# A nanobody interface on the response regulator CtrA

The target is CtrA, a cell cycle response regulator of Alphaproteobacteria, possibly represented here by a single domain.

Target sequence: MDVDGKPVHLTGKEYQMLELLSLRKGTTLTKEMFLNHLYGGMDEPELKIIDVFICKLRKKLSEVTGGENYIETVWGRGYVLRDPAPAEQTDGPRLALRA

Starting nanobody, numbered sequentially along the chain: EVQLVESGGGLVQPGGSLRLSCAASGVTGDIVNMGWFRQAPGKGREFVATHLKLLRIRRTNYADSVKGRFTISRDNAGNSVYLQMNSLRAEDTAVYYCLFVLRDPEDRYTFYKYWGQGTQVTVSS

Backbone model:
Amino acid sequence: MDVDGKPVHLTGKEYQMLELLSLRKGTTLTKEMFLNHLYGGMDEPELKIIDVFICKLRKKLSEVTGGENYIETVWGRGYVLRDPAPAEQTDGPRLALRA
Amino acid sequence: EVQLVESGGGLVQPGGSLRLSCAASGVTGDIVNMGWFRQAPGKGREFVATHLKLLRIRRTNYADSVKGRFTISRDNAGNSVYLQMNSLRAEDTAVYYCLFVLRDPEDRYTFYKYWGQGTQVTVSS
């Protein structure tokens, strides 16, 4: 039984997405940009797979960062990696994270 | 094996100061996150402060409730993290836990989370 050092494992695709987000920190990346980065125009899946990968990456990144959400959805555009914004007022940590 | 040793908790009067320490031994990979969390009686564990170094992400962050009063720092070797707590208030009373997140030296896609056993901080008149 190894309770200490609980693993968090990223797939290769998830890691590549994190690398791209990190390299382009602050810049909104479209699903097409992610798909091109991951597949290079070869055997590309549907764009919606990027949403699935982001969902998984968010959860794993939260575990690695201790609960912070660094990946922001920019509705109608894509995803961006940003430092979490400071709460101004009336922000509870339990209720602050709604897409 | 990685071991975390926490110290510095105790009883202090409101307005006082404490410094928490957490030292990691047996570290064989990169430490990508060092942080502090706390749990008051009857509440869930809440974020206090973090020092993150992951890829191009560099961030020192604090919960709003402690900003300006608490300071997270690390030593130059990078295996110890500290939490300087000033202007302590009764609501800071909690068990404080350190968190280290290490990257596996043999598998860059794998990270391991390690939690300390906790140290009690009590702020009471």

The nanobody's CDR3 pairs with the target's backbone between Gly5 and Leu10. CDR2 spans the target helix bearing Leu18 to Leu23 and a patch around Tyr70 and Asp83, while CDR1 meets target Val64 and Thr65. Every structure and binding effect described here is computed rather than measured. Swaps always refer to the nanobody, and each trial is compared with the best design so far.

## Contacts near target Val64, Thr65 and Ser22

Trial 1 combines p.Val101Leu, p.Phe111Val and p.Lys113Tyr, and is expected to reduce affinity sharply. In the starting CDR3, Val101 and Phe111 both rest on target Val64, and Lys113 forms a salt bridge with target Glu63. The variant has no reliable pose, so disrupted packing is only a possible explanation.

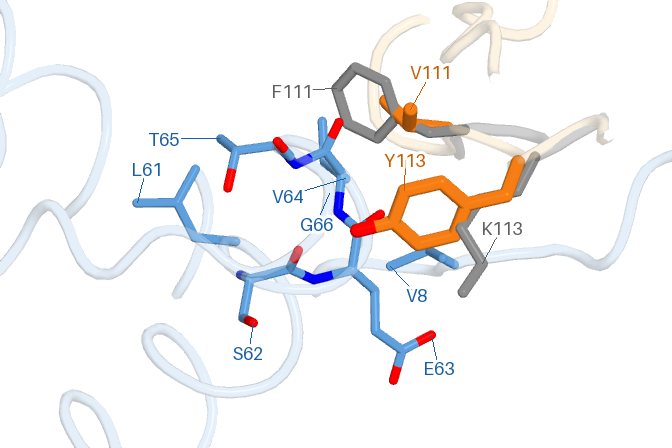
The swaps p.Lys113Tyr and p.Phe111Val, overlaid on the earlier pose near target Val8, Glu63 and Val64, with old side chains gray, new ones orange and target residues blue. Dashes in these pictures mark polar contacts in a single prediction; the description keeps to bonds found in a majority of the models.

In trial 2, p.Asn33Leu and p.Arg103Lys are expected to enhance affinity, and both are carried forward. Leu33 gives up asparagine's hydrogen bonds to the target backbone at Val64 and Thr65 but still lies against Thr65. Lys103 loses arginine's hydrogen bond to target Tyr15. Lost bonds do not explain a gain, though leucine may be easier to bury here.

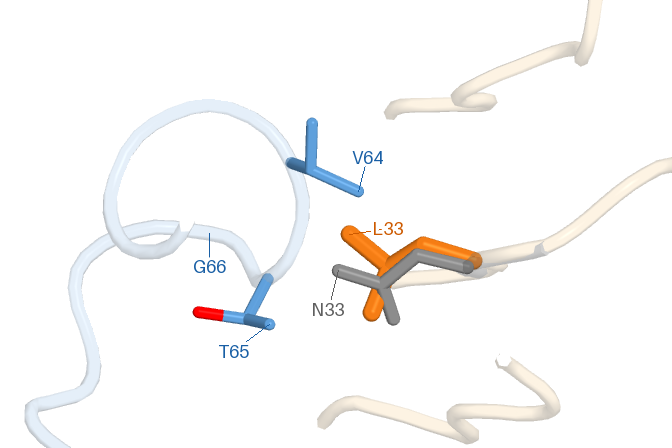
The swap p.Asn33Leu beside target Val64, Thr65 and Gly66.

Trial 3 pairs p.Leu55Asp with p.Arg56Gln in CDR2, and a large reduction in affinity is expected. Leu55 previously covered target Leu18, Glu19 and Ser22, with Arg56 against Leu23. No dependable pose emerges, but aspartate would plausibly be unwelcome beside a hydrophobic leucine and an acidic glutamate.

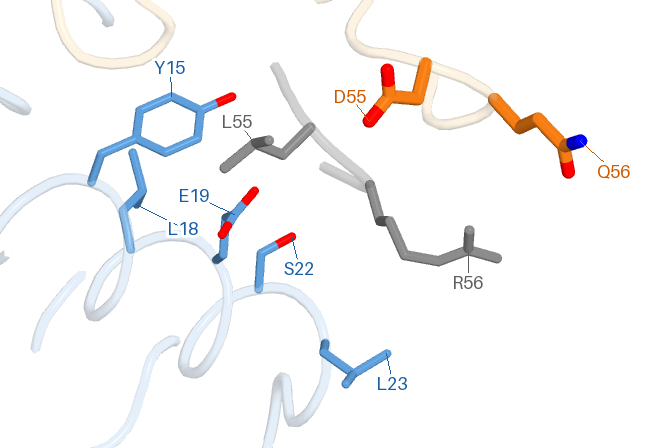
The swaps p.Leu55Asp and p.Arg56Gln, overlaid on the earlier pose near target Leu18, Glu19, Ser22 and Leu23.

With p.Leu33Arg and p.Leu54Thr, trial 4 is expected to reduce affinity greatly. Leu33 sat against target Thr65, and Leu54 grazed target Leu18, Leu61 and Val64. The new placement is uncertain, although losing two leucines near this largely nonpolar surface could be costly.

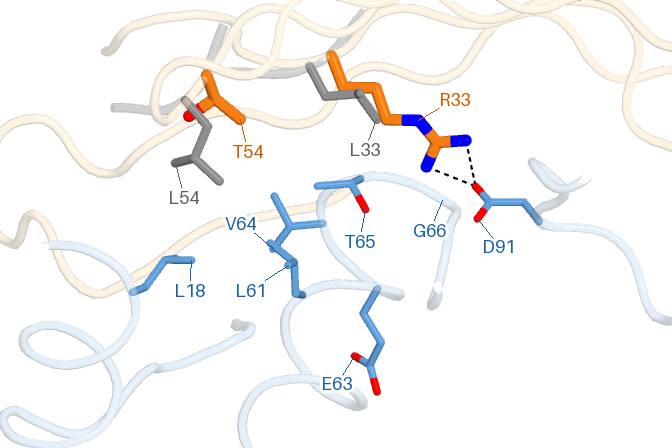
The swaps p.Leu33Arg and p.Leu54Thr near target Leu18, Leu61, Val64 and Thr65.

## The CDR3 strand and neighbouring loops

Trial 5 introduces p.Tyr109Trp and p.Tyr112Gln, which are expected to reduce affinity substantially. Trp109 preserves tyrosine's contacts with target Leu10, Gly12 and Tyr15. Gln112 keeps target Pro7 but loses Gly5, and the nanobody's Lys113 and Trp115 lose backbone hydrogen bonds to target Gly5 and Asp4. This end of the strand pairing may therefore be loosening.

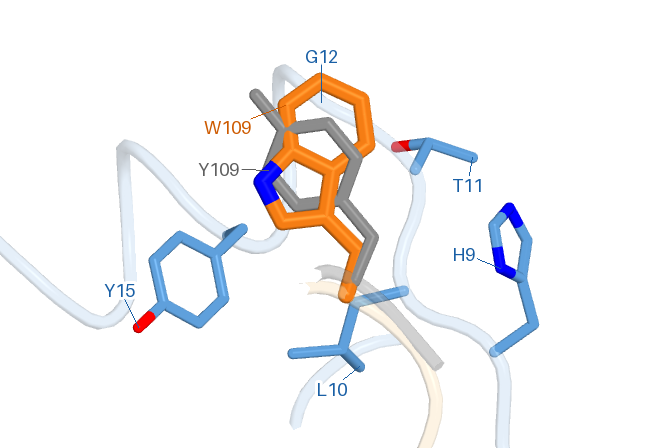
The swap p.Tyr109Trp near target Leu10, Gly12 and Tyr15.

For trial 6, comprising p.Leu33Asn, p.Met34Thr and p.Glu106Asp, the expectation is much lower affinity. Asn33 regains a hydrogen bond to the backbone of target Val64 but leaves Thr65. Positions 34 and 106 make no lasting target contact before or after, so any effect of theirs is probably indirect, perhaps through the nanobody's fold.

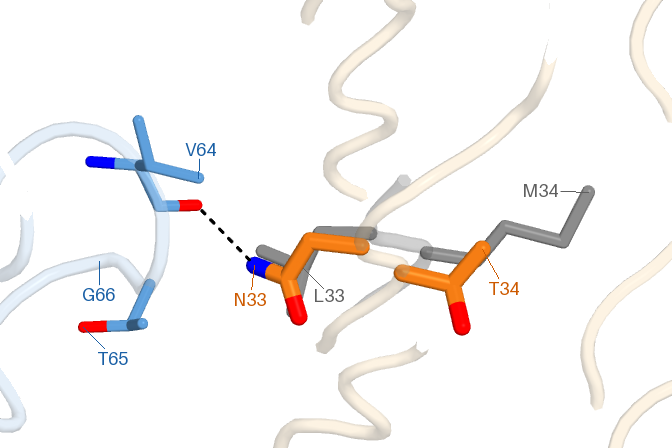
The swaps p.Leu33Asn and p.Met34Thr near target Val64 and Thr65.

Trial 7 brings together p.Arg59His, p.Val101Thr and p.Lys113Ile, and is expected to enhance affinity. His59 retains packing on target Tyr70, Asp83 and Pro84, with a hydrogen bond to Asp83 replacing the salt bridge. Thr101, similar in shape to valine, stays on target Val64 and adds a hydrogen bond to its backbone. Ile113 surrenders salt bridges to target Asp2 and Glu63 but gains packing on Val8 and a backbone bond to Lys6. Close fit may matter more than charge pairing here. All three are retained, with their separate contributions unresolved.

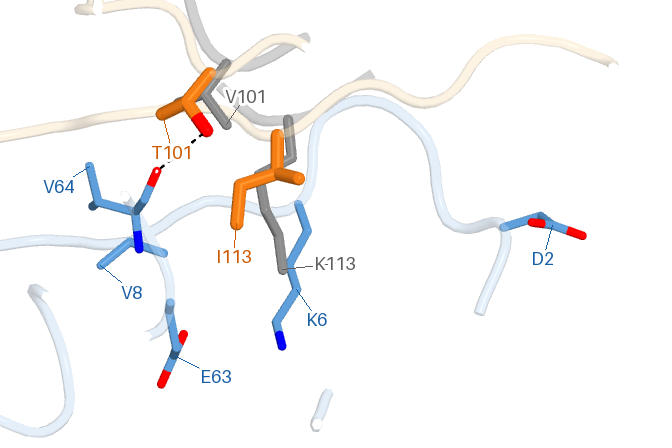
The swaps p.Lys113Ile and p.Val101Thr near target Lys6, Val8, Glu63 and Val64.

The swaps of trial 8, p.Arg56Phe and p.Lys103Gln, are expected to enhance affinity and join the best design so far. Phe56 loses a backbone hydrogen bond to target Ser22 but still covers Ser22 and Leu23, where a nonpolar ring may suit the leucine. Gln103 hydrogen bonds to target Tyr15, which lysine did not steadily reach. The nanobody's Leu55 also gains packing on Tyr15, and its Thr50 bonds to target Glu68.

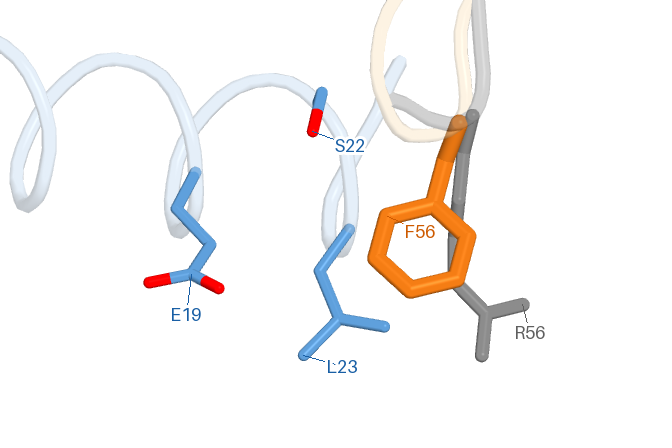
The swap p.Arg56Phe beside target Glu19, Ser22 and Leu23.

## The target's Tyr15 helix and adjoining strand

Trial 9 tests p.Leu33Tyr, p.Leu55Tyr and p.Tyr109Ala, and affinity is expected to fall steeply. Tyr33 adds a hydrogen bond to the backbone of target Thr65, but Tyr55 leaves target Leu18 and Glu19. Ala109 keeps its backbone bond to target Leu10 while uncovering Gly12 and Tyr15. The nanobody shifts, suggesting a poorer overall fit.

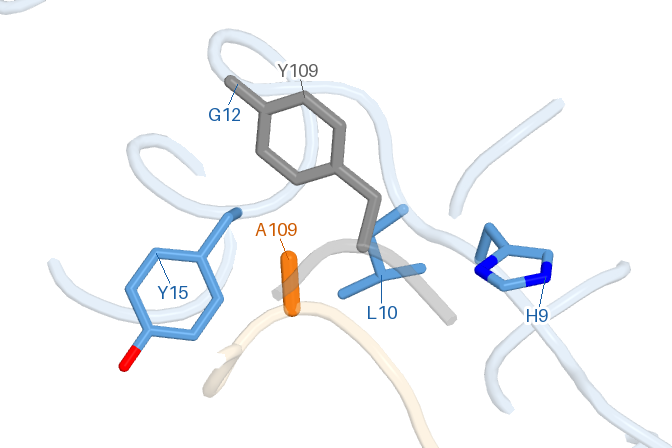
The swap p.Tyr109Ala near target Leu10, Gly12 and Tyr15.

Trial 10, with p.Ile57Val, p.Phe111Tyr and p.Tyr112Lys, is expected to reduce affinity. Tyr111 reproduces phenylalanine's contacts. The shorter Val57 no longer reaches target Tyr70, Lys112 loses target Pro7, and the bond from Gln103 to target Tyr15 disappears. Thinner packing is a likely contributor.

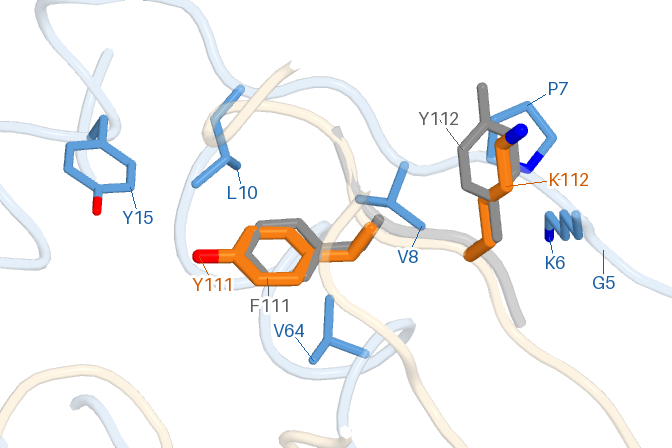
The swaps p.Phe111Tyr and p.Tyr112Lys near target Gly5, Pro7, Leu10 and Val64.

Reduced affinity is expected from p.Leu55Asn, p.Phe56Ser and p.Tyr112Leu in trial 11. Asn55 and Ser56 hydrogen bond to target Tyr15 and the Ser22 backbone, but their predecessors' packing along the helix is gone. Leu112 holds target Pro7 without Gly5. The new polar bonds appear not to repay the lost coverage.

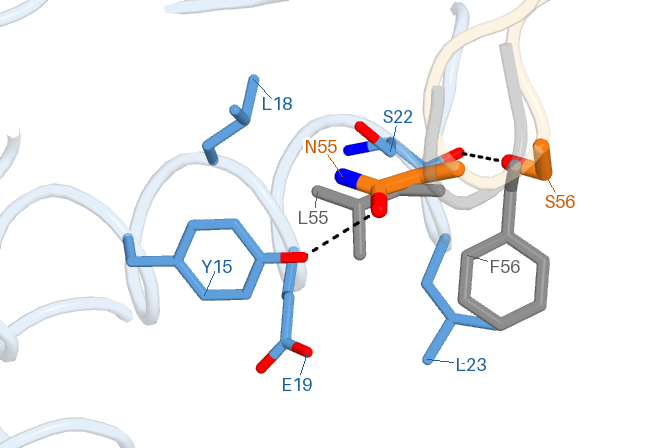
The swaps p.Leu55Asn and p.Phe56Ser along target Tyr15, Leu18, Ser22 and Leu23.

## The patch around target Tyr70 and Asp83

In trial 12, p.His59Phe and p.Tyr109Glu are expected to leave affinity essentially unchanged, so neither is adopted. Phe59 cannot hydrogen bond to target Asp83, but extends its packing to Lys25, Leu81 and Arg82. Glu109 keeps target Leu10 and Tyr15 while losing Gly12. Both swaps may be tolerated, or their effects may cancel.

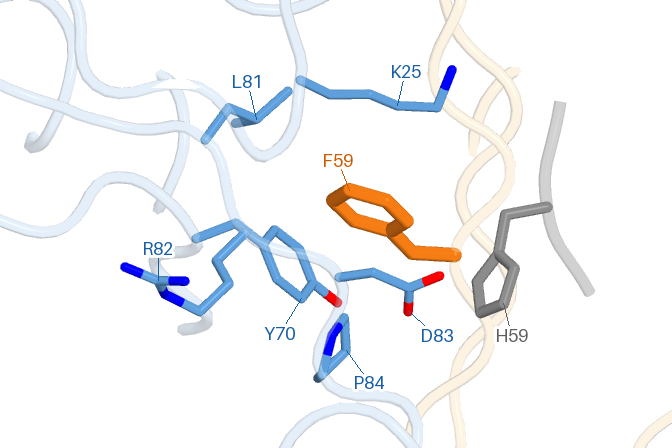
The swap p.His59Phe among target Lys25, Tyr70, Leu81, Asp83 and Pro84.

Trial 13 combines p.Ile57Ser and p.His59Gln, and is expected to reduce affinity severely. Ser57 loses isoleucine's hold on target Tyr70 and Leu81. Gln59 bonds to the backbone of target Arg82 instead of to Asp83, and the pose moves. Serine is probably too small and polar for this hydrophobic patch.

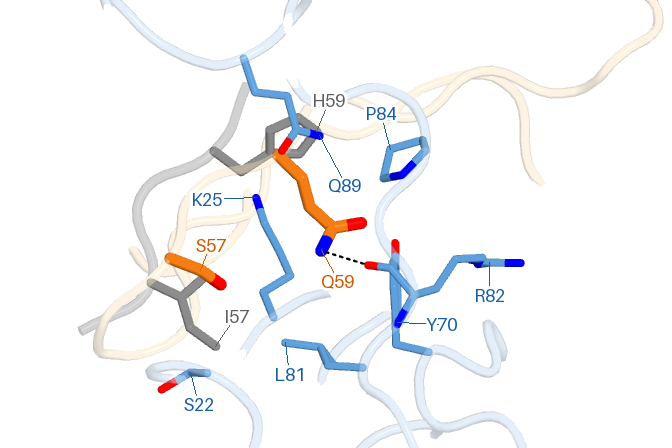
The swaps p.His59Gln and p.Ile57Ser near target Ser22, Tyr70, Leu81 and Arg82.

Together, p.Phe56Arg, p.His59Arg and p.Ile113Pro in trial 14 are expected to reduce affinity. Arg56 still touches target Ser22 and Leu23, but in the shifted pose Arg59 keeps only Tyr70. Pro113 loses packing on target Val8 and Glu63, and its backbone bond moves from Lys6 to Gly5. Proline lacks an amide hydrogen, which may compromise strand pairing.

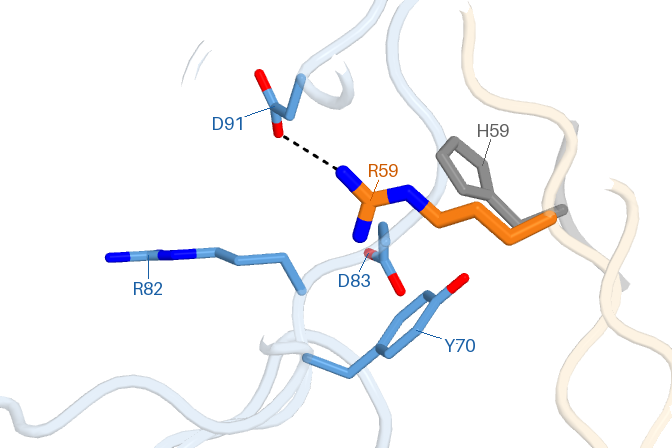
The swap p.His59Arg near target Tyr70, Arg82 and Asp83, with the old nanobody overlaid on the new pose.

Trial 15 makes p.His59Leu and p.Thr101Val, with a large expected reduction in affinity. Both positions retain some packing, but their hydrogen bonds to target Asp83 and the Val64 backbone vanish, and the nanobody is displaced. These bonds may help set its orientation, although trial 12 suggests that broader ring packing can substitute at position 59.

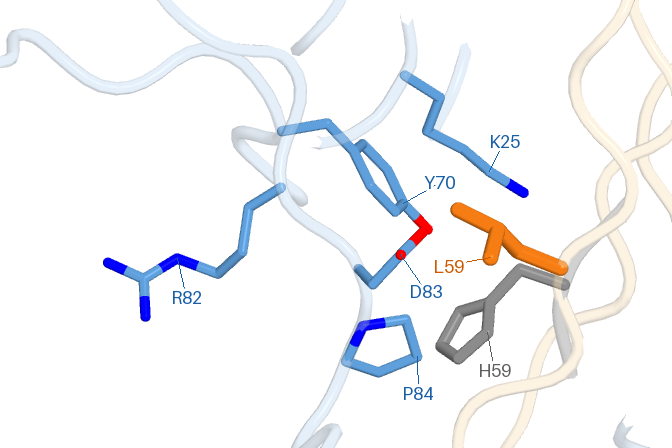
The swap p.His59Leu near target Tyr70, Asp83 and Pro84.

## The surface beside target Tyr15 and Leu10

Trial 16 applies p.Leu55Tyr, p.His59Asn and p.Asp107Tyr, and is expected to reduce affinity markedly. Tyr55 keeps target Tyr15 and Leu18 but loses Glu19, while Asn59 only brushes target Tyr70 and Asp83. Position 107 has no stable contact in either form. Gln103 also releases target Tyr15, so the losses may accumulate across the interface.

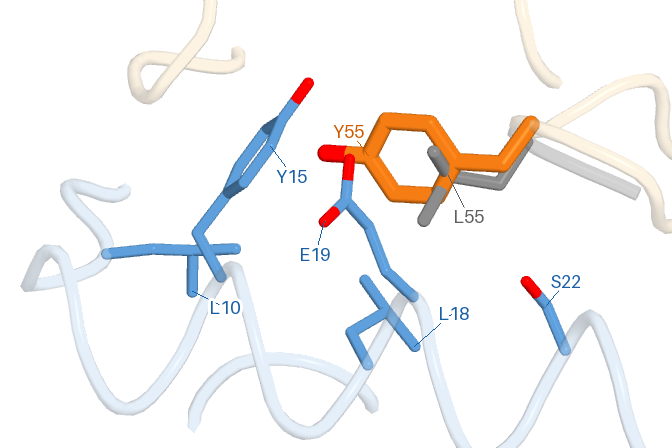
The swap p.Leu55Tyr near target Tyr15, Leu18 and Glu19.

For p.Leu55Tyr with p.Leu99Gly in trial 17, far lower affinity is expected. Tyr55 hydrogen bonds to target Tyr15 but abandons Leu18 and Glu19, and the bonds from His59 to target Asp83 and Gln103 to target Tyr15 are lost. Leu99 only skimmed target Gly66, yet glycine could loosen the base of CDR3. Tyrosine at 55 fares poorly in all three combinations, though it is never tested alone.

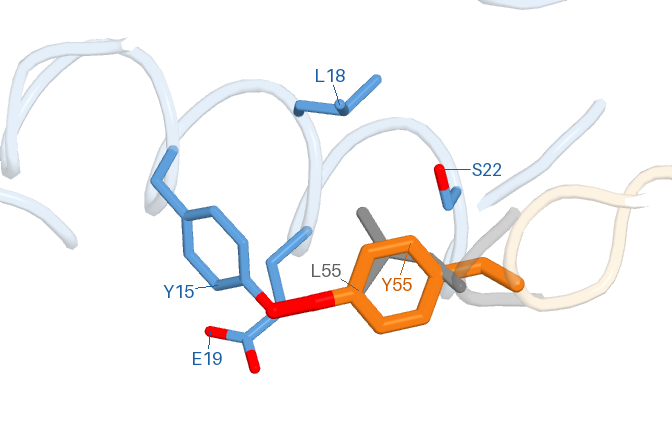
The swap p.Leu55Tyr beside target Tyr15, Leu18, Glu19 and Ser22.

Trial 18 pairs p.Asp107Gly with p.Phe111Leu and is expected to reduce affinity. Leu111 maintains the backbone bond to target Val8 and packing on Val64, but no longer reaches Leu10. A ring may be needed to span that gap, though Gly107, like aspartate without steady target contact, could also make the loop more flexible.

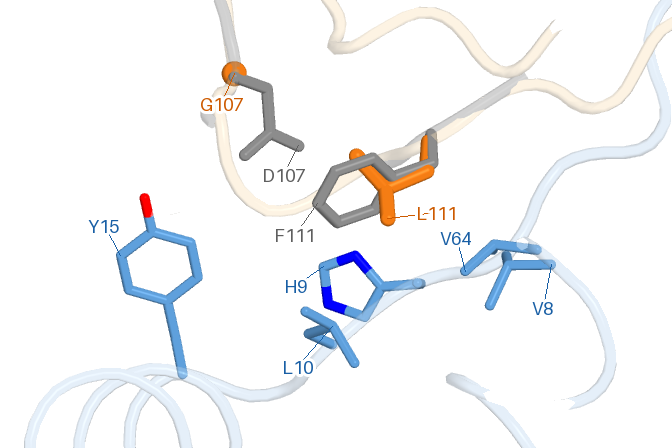
The swaps p.Phe111Leu and p.Asp107Gly near target Val8, Leu10 and Val64.

## What CtrA wants from a binder

The best design overall comes from trial 8 and carries p.Asn33Leu, p.Arg56Phe, p.Arg59His, p.Val101Thr, p.Arg103Gln and p.Lys113Ile. Its interface is confidently modelled, and its predicted affinity is far higher than the starting nanobody's.

Final sequence: EVQLVESGGGLVQPGGSLRLSCAASGVTGDIVLMGWFRQAPGKGREFVATHLKLLFIRHTNYADSVKGRFTISRDNAGNSVYLQMNSLRAEDTAVYYCLFTLQDPEDRYTFYIYWGQGTQVTVSS

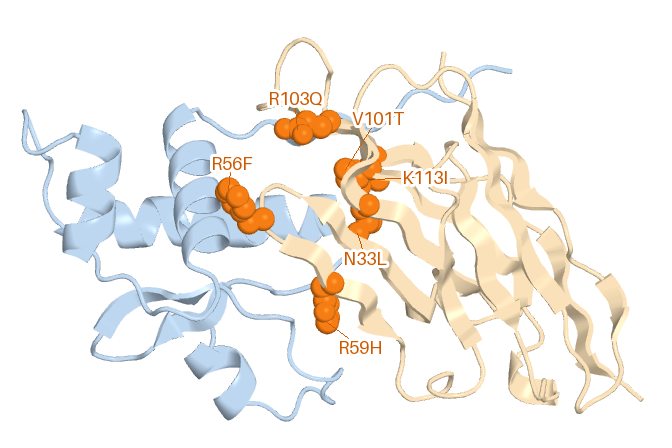
The final complex, with the target pale blue, the nanobody pale orange and side chains that differ from the start as orange spheres.

The predictions favor a CDR3 that pairs with the target backbone at Lys6, Val8 and Leu10. Along it, they favor Phe111 spanning target Leu10 and Val64, Tyr112 covering target Gly5 and Pro7, and a branched hydrophobic residue at 113 against target Val8. Neutral hydrogen bonding groups suit positions 101 and 103, facing the target's Val64 backbone and Tyr15.

Elsewhere, they favor nonpolar coverage: Leu33 on target Thr65, Leu55 and Phe56 along the Tyr15 to Leu23 helix, and Ile57 on target Tyr70 and Leu81. Position 59 appears to prefer a ring, histidine or possibly phenylalanine, against target Tyr70, Asp83 and Pro84.

The predictions disfavor polar residues or tyrosine at 55, smaller side chains at 57 and 111, nonaromatic residues at 112, and proline at 113. Because every trial changes several positions, these preferences remain inferences from combinations.